# Reading the interface of a TsaE minibinder

The starting design is a helical minibinder of 70 residues that lays its third and fourth helices against TsaE, a bacterial tRNA threonylcarbamoyladenosine biosynthesis protein. Every structure and binding effect here is computed, not measured.

Target sequence: MNTSSALPSDPNRRTVETHTADQTIELGRTIGRRLNQRLVLFLYGDLGSGKTAFAQGLARGLGVPDSIAITSPTYTLVNEYPGRLLFCHVDLYRLSEPVDPDEIGLIEIFDQPGIVAVEWPERLHPSDHPPRRLDFFFSPTGDNSRSIRVIAYGLDLADLLKDIPI

Starting binder: MRKEEKREILREAFKDHYDEGTKRLSKVLDEEEAEKFLDEWMPFAILGELGIFRFARSVEMYERIAKKKQ

Computed backbone of the complex, before any changes:
């Protein structure tokens, strides 16, 4: 079977443009509503790049109650939230790279049922990346505008990102 | 019973876990870091068992990191 180039129609990568914080939140919410099994999401980007807005939307799409605030776990390292699936939010910012995943129990976190969002995943050595995951790269393109590149490893993006405008 | 009174009852019920956890945390984080940790965790104290597990899990992570330094 002949497969096309991975360039603009690659089923394993997409770029999504957002123009408001609400759109970035809604992207996360749409993905959260569609997720139905264990998956790790790596969130790359500087402070203020949209990761928190996306994570807030993701949590709501997973059914985390509105009464529970979603904040980056900079000092707690891991926040866990009840939802349709357990939502585990990890922030590696404060840890010295390369992070030893055994010290923080990441292997167990990655393997348990539920959705895991990891901020600052570049603190991990690449050999510790889960082979099945989504990478999100958040780039500011204006005050509230973002270019969000999504790369899938070990799964297909088609159903997950169906009908989301490019 | 008023909402504030219910919150105080819940806070008191988890006091022992909070006090023990802060003692352990102070051995692996400085005072400013531990204070920020607790500020981030406090909203989860009312989640009962899930809040307790998350607190303990995070403290254990710091304890493992500290052991590696030895």

Helix 3 meets the target's T74–T76 loop. Helix 4 follows the target's V78–E80 strand and reaches its helical residues E103 and I104. Each trial is compared with the parent, the best design so far.

## R57Q and K68R

In helix 4, R57 forms a salt bridge with target E80, and K68 with target E103. What happens with glutamine at 57 and arginine at 68?

The variant is far inferior by the score, with no reliable placement on the target. Position 68 stays positive, so the charge lost at 57 is the likelier cause, though it is not isolated.

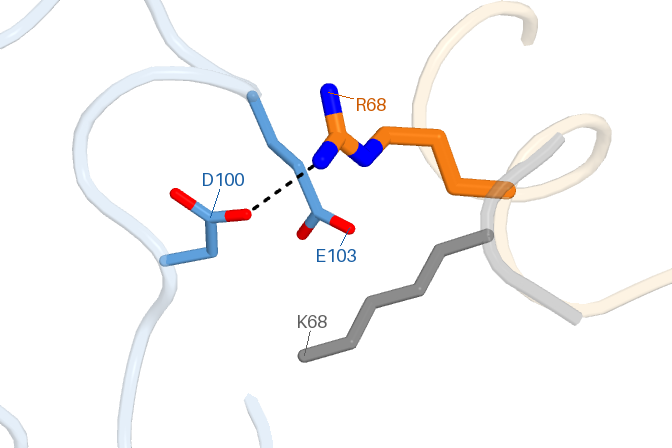
K68R near target D100 and E103, with the old side chain gray, the new one orange and target residues blue. Only one of the repeated predictions is pictured each time, with dashes for its possible hydrogen bonds; a bond that most other predictions lack is treated as absent in the text.

## E40S and M61I

E40, in helix 3, hydrogen-bonds to the backbone of target T74, Y75 and T76 and to the T76 side chain. M61, in helix 4, rests against target L77, V78 and I104. How do serine and isoleucine compare?

They bring a predicted loss. S40 makes a backbone hydrogen bond with target T71 instead, which binder P43 also touches, and I61 loses target V78. The new contacts apparently cannot replace the old.

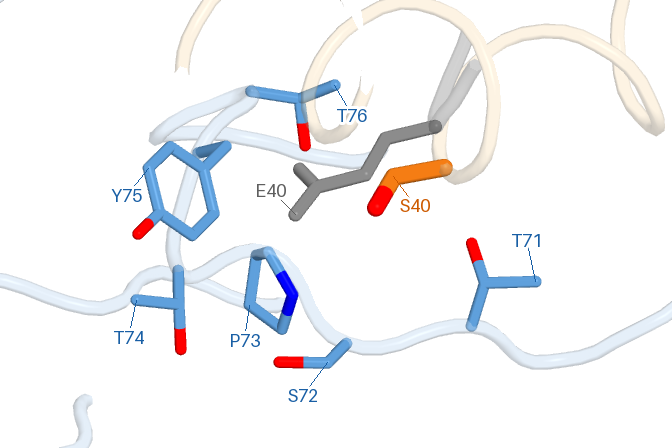
E40S beside target residues T71 through T76.

## R54L and R64V

In helix 4, R54 hydrogen-bonds to target N79 and the E80 backbone, while R64 leans on target E103. What if both become hydrophobic?

Binding is predicted to weaken sharply, and no dependable complex emerges. Removing two positive charges beside an acidic surface may be costly, but neither substitution can be singled out.

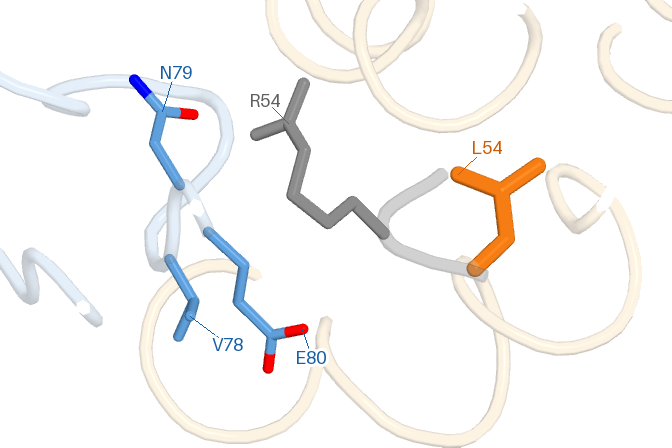
R54L overlaid on the parent's pose, near target V78, N79 and E80.

## E40F

The E40 carboxylate accepts hydrogen bonds from the target's T74–T76 loop. What does an aromatic ring do in its place?

This single substitution gives a large predicted loss and leaves the binder's position uncertain. Phenylalanine cannot accept those bonds, which suggests that the loop needs a polar partner.

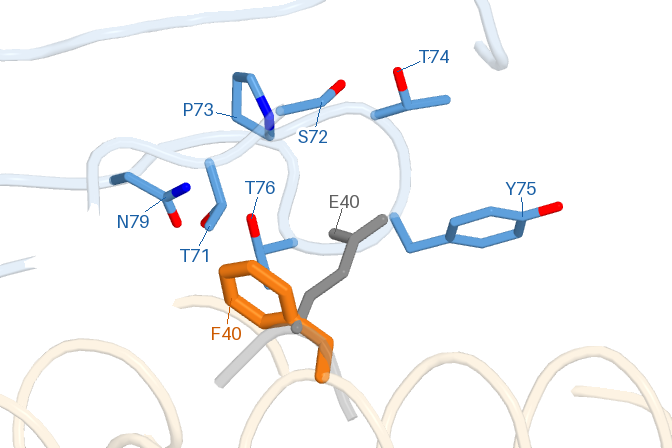
E40F with target T71 through T76 and N79.

## E40R and R64H

Arginine replaces E40 at the same target loop, and histidine replaces R64 beside target E103. How does this pair fare?

It is far inferior by the score, without a settled binding mode. Arginine is polar but donates hydrogen bonds, so it probably suits backbone NH groups poorly. R64H may also contribute.

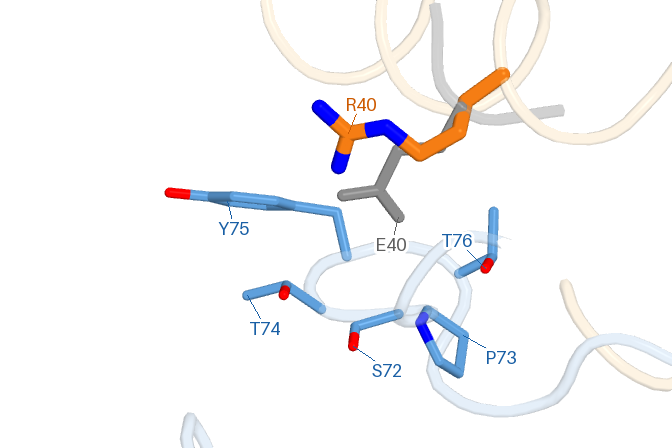
E40R overlaid on the parent's pose, beside target S72 through T76.

## E40S and Y62L

Like E40, Y62 in helix 4 hydrogen-bonds to the backbone of target Y75. It also bonds to target R94 and lies against Y75 and L77. What follows when both binder side chains shrink?

A large predicted loss follows, and the complex cannot be modelled reliably. The target loop plausibly loses its hold on both helices at once.

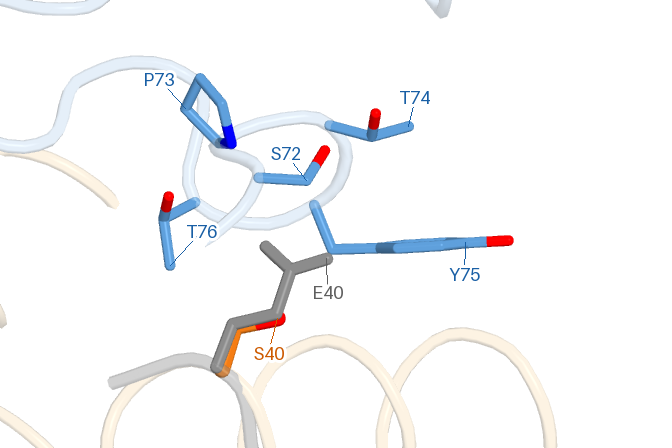
E40S with target residues S72 through T76.

## M61F and I65E

M61 covers target L77, V78 and I104, and I65, a turn along, touches target E103 and I104. How are phenylalanine and glutamate received?

They are predicted to weaken binding greatly, with no trustworthy arrangement. The ring may crowd this hydrophobic patch, or target E103 may repel the glutamate.

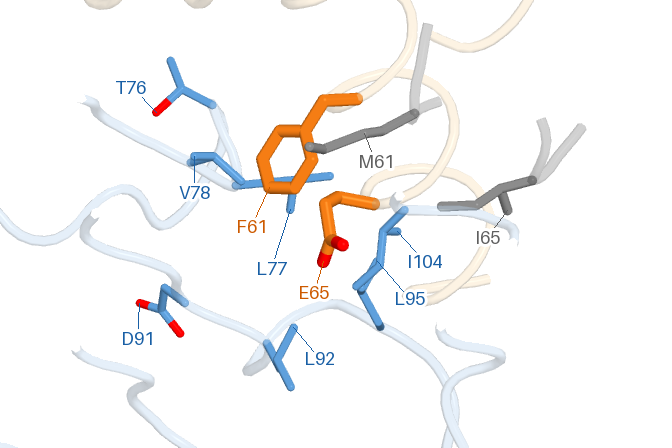
M61F and I65E overlaid on the parent's pose, near target L77, V78, L95 and I104.

## E40L and L50N

Leucine replaces the loop-binding E40, and asparagine replaces L50, which meets target E80 from helix 4. What comes of exchanging polar and nonpolar character?

The result is far inferior by the score, and its docking is unresolved. Leucine, like phenylalanine, lacks the acceptors that position 40 seems to need, although L50N may share responsibility.

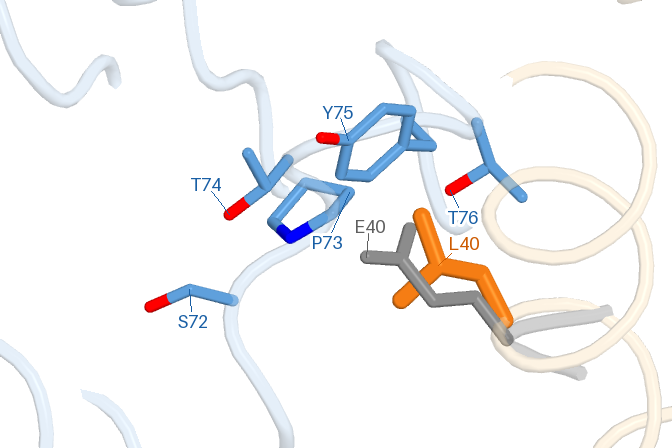
E40L overlaid on the parent's pose, beside target S72 through T76.

## F53K and R54V

F53, in helix 4, has no consistent target contact, while R54 hydrogen-bonds to target N79 and E80. What do lysine at 53 and valine at 54 bring?

They bring a large predicted gain, and this variant becomes the parent. K53 forms a salt bridge with target E80, V54 rests against that glutamate, and binder R57 gains contact with target V78 and I109. The pair may seat helix 4 better, but the credit cannot be divided.

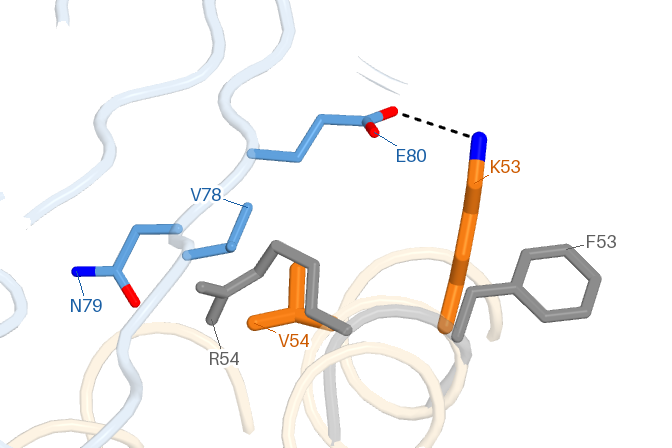
R54V and F53K near target V78, N79 and E80.

## K53Y and M61I

K53 now pairs with target E80, and M61 sits on the hydrophobic patch. Do tyrosine and isoleucine shift the balance?

Predicted binding is about unchanged, so the parent stays. Y53 only grazes target E80, and I61 touches target L77 and I104. Binder L50 and V54 leave E80, while binder E40 and P43 gain contacts around target A69 and T71. These shifts may offset each other.

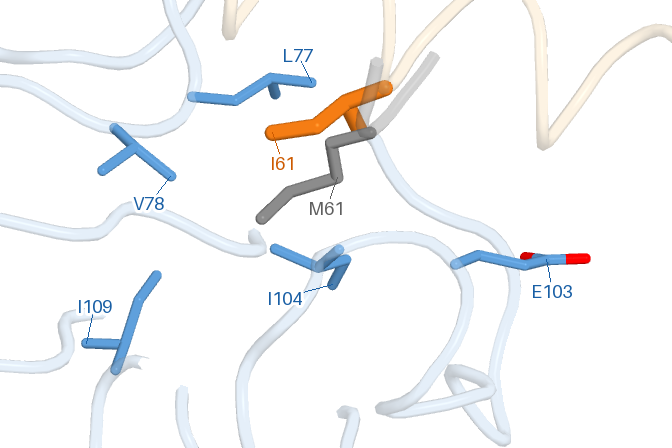
M61I among target L77, V78, E103, I104 and I109.

## L50R and V54Y

L50 lies against target E80 and P82, and V54 against E80. What happens with larger side chains at both?

The variant is roughly level by the score and is not kept. R50 just brushes target P82, Y54 maintains contact with E80, and salt bridges from binder K53 to target E80 and binder R64 to target E108 disappear. Neither bridge appears indispensable.

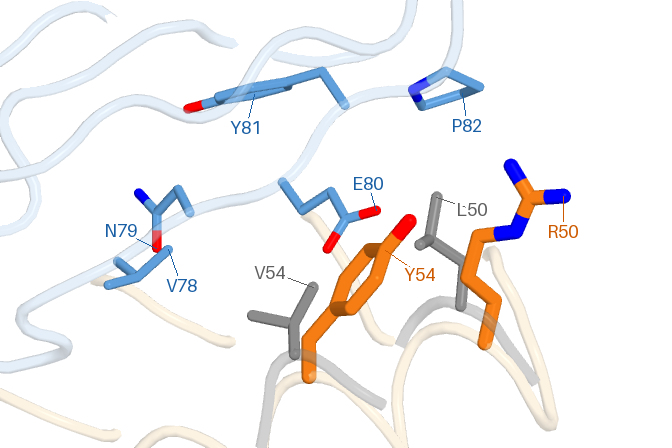
V54Y and L50R beside target V78 through P82.

## V54R and R57L

V54 touches target E80. R57 pairs with that glutamate, lies along target V78 and I109, and hydrogen-bonds to Q112. Does it matter which position holds the arginine?

Moving it is predicted to weaken binding greatly. R54 only skims target V78 and E80, L57 retains just I109, and binder K53 loses its salt bridge. A charge at 54 seemingly cannot replace one at 57.

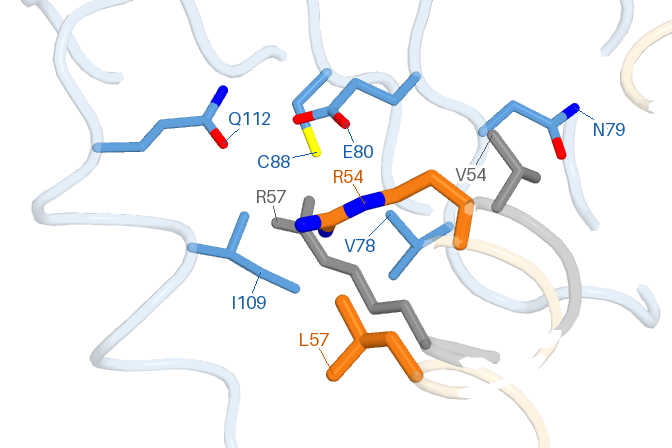
R57L and V54R near target V78, E80, I109 and Q112.

## K53R and R57K

Both K53 and R57 form salt bridges with target E80. What if lysine and arginine trade places?

Little changes by the score, and the parent is retained. Both bridges persist, and K57 still lies along target V78 and I109. Either long, positive side chain appears to serve.

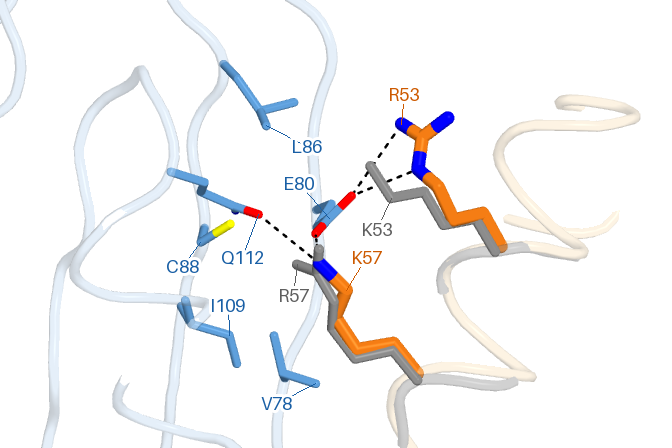
R57K and K53R near target V78, E80, I109 and Q112.

## R2T and E8K

Neither R2, in the opening loop, nor E8, in helix 1, has a lasting contact with the target. What effect do threonine and lysine have?

The variant is superior by the score and becomes the parent. Neither new residue engages the target steadily, so the contacts do not explain the gain.

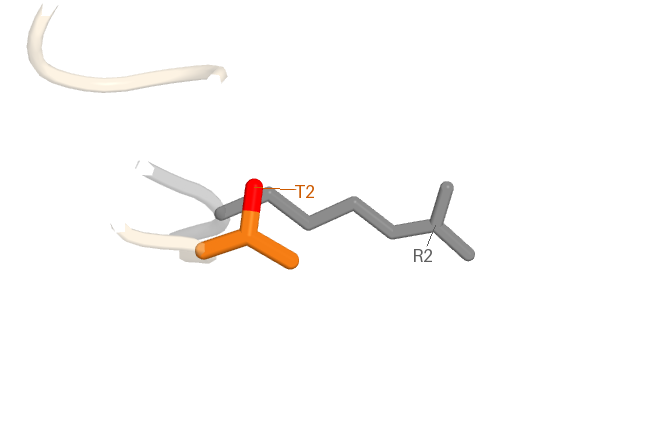
R2T, with no target residue close enough to draw.

## F37E and R57I

F37, in helix 3, presses on target Y75 and T76, while R57 bridges to target E80. How do glutamate and isoleucine fare?

The predicted loss is large, and no convincing complex forms. Losing an aromatic contact and a salt bridge together probably loosens both helices.

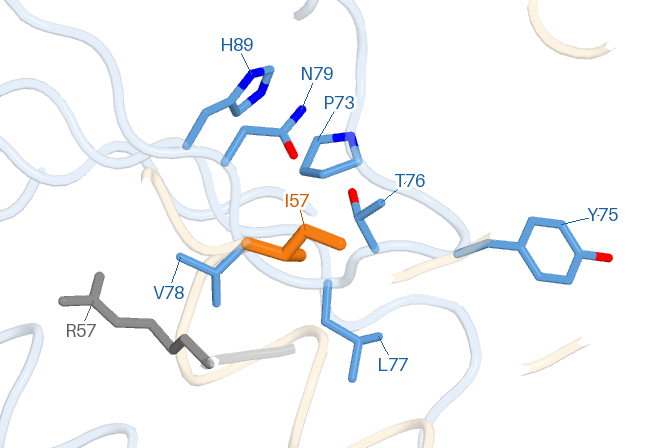
R57I overlaid on the parent's pose, with target residues including Y75, T76 and V78.

## V54P and R57M

V54 and R57 both face target E80 from helix 4. What do proline and methionine do there?

They make the design far inferior by the score, with its placement in doubt. Proline may distort the helix, and methionine offers length without charge.

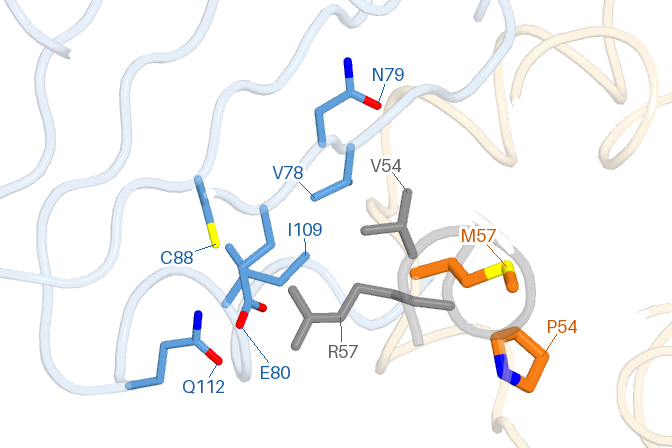
R57M and V54P overlaid on the parent's pose, near target V78, E80 and I109.

## V54H and R57L

The same two partners of target E80 now become histidine and leucine. Where does that leave the design?

Binding is predicted to weaken. H54 hydrogen-bonds to target N79 and the V78 backbone, and L57 touches V78, but both salt bridges to E80 vanish. The histidine's bonds may explain why the loss is milder than with V54R and R57L.

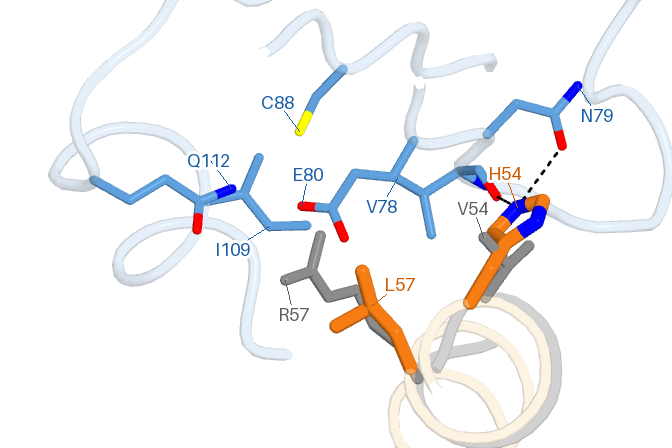
R57L and V54H near target V78, N79 and E80.

## W41M

W41, in helix 3, makes only glancing contact with target T76. What changes with methionine?

The substitution is predicted to strengthen binding and is kept. M41 settles against target T76 and binder L50 reaches target Y81, while K53 lies less closely on target E80 but keeps its salt bridge. A flexible chain probably fits beside the loop better than a rigid indole.

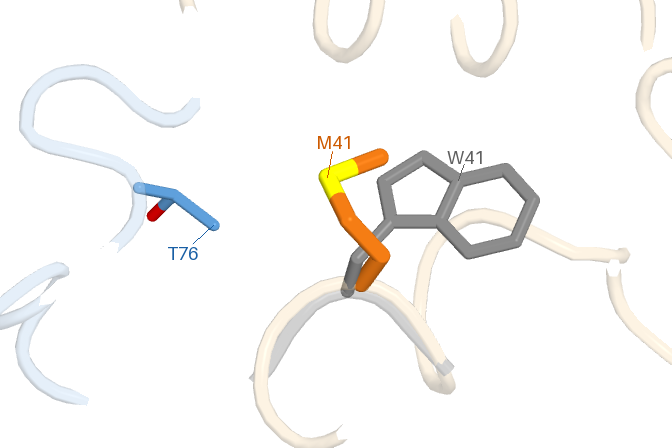
W41M beside target T76.

## The resulting design and its interface

The best design carries R2T, E8K, W41M, F53K and R54V. It is far superior to the start by the score, and its interface is modelled with confidence.

Final binder: MTKEEKRKILREAFKDHYDEGTKRLSKVLDEEEAEKFLDEMMPFAILGELGIKVFARSVEMYERIAKKKQ

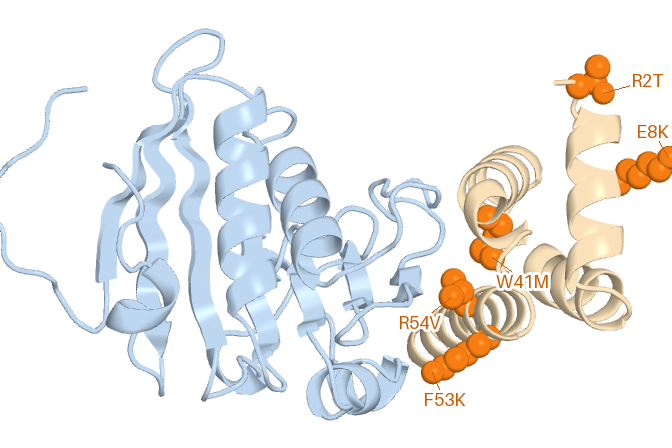
The final complex, with the target pale blue, the binder pale orange and side chains that differ from the start as orange spheres.

At the target's T74–T76 loop, the predictions favor binder E40 as a hydrogen-bond acceptor, surrounded by aromatic F37 and Y62 and flexible M41. At target E80, they favor arginine or lysine at binder position 57, with more latitude at 50, 53 and 54. Around target V78 and I104, the favored design keeps hydrophobic M61 and I65.

The predictions argue most against replacing E40 or removing the charge at 57: every such variant is inferior, although only E40F is tested alone. More tentatively, they disfavor acidic residues at 37 and 65 and proline within helix 4.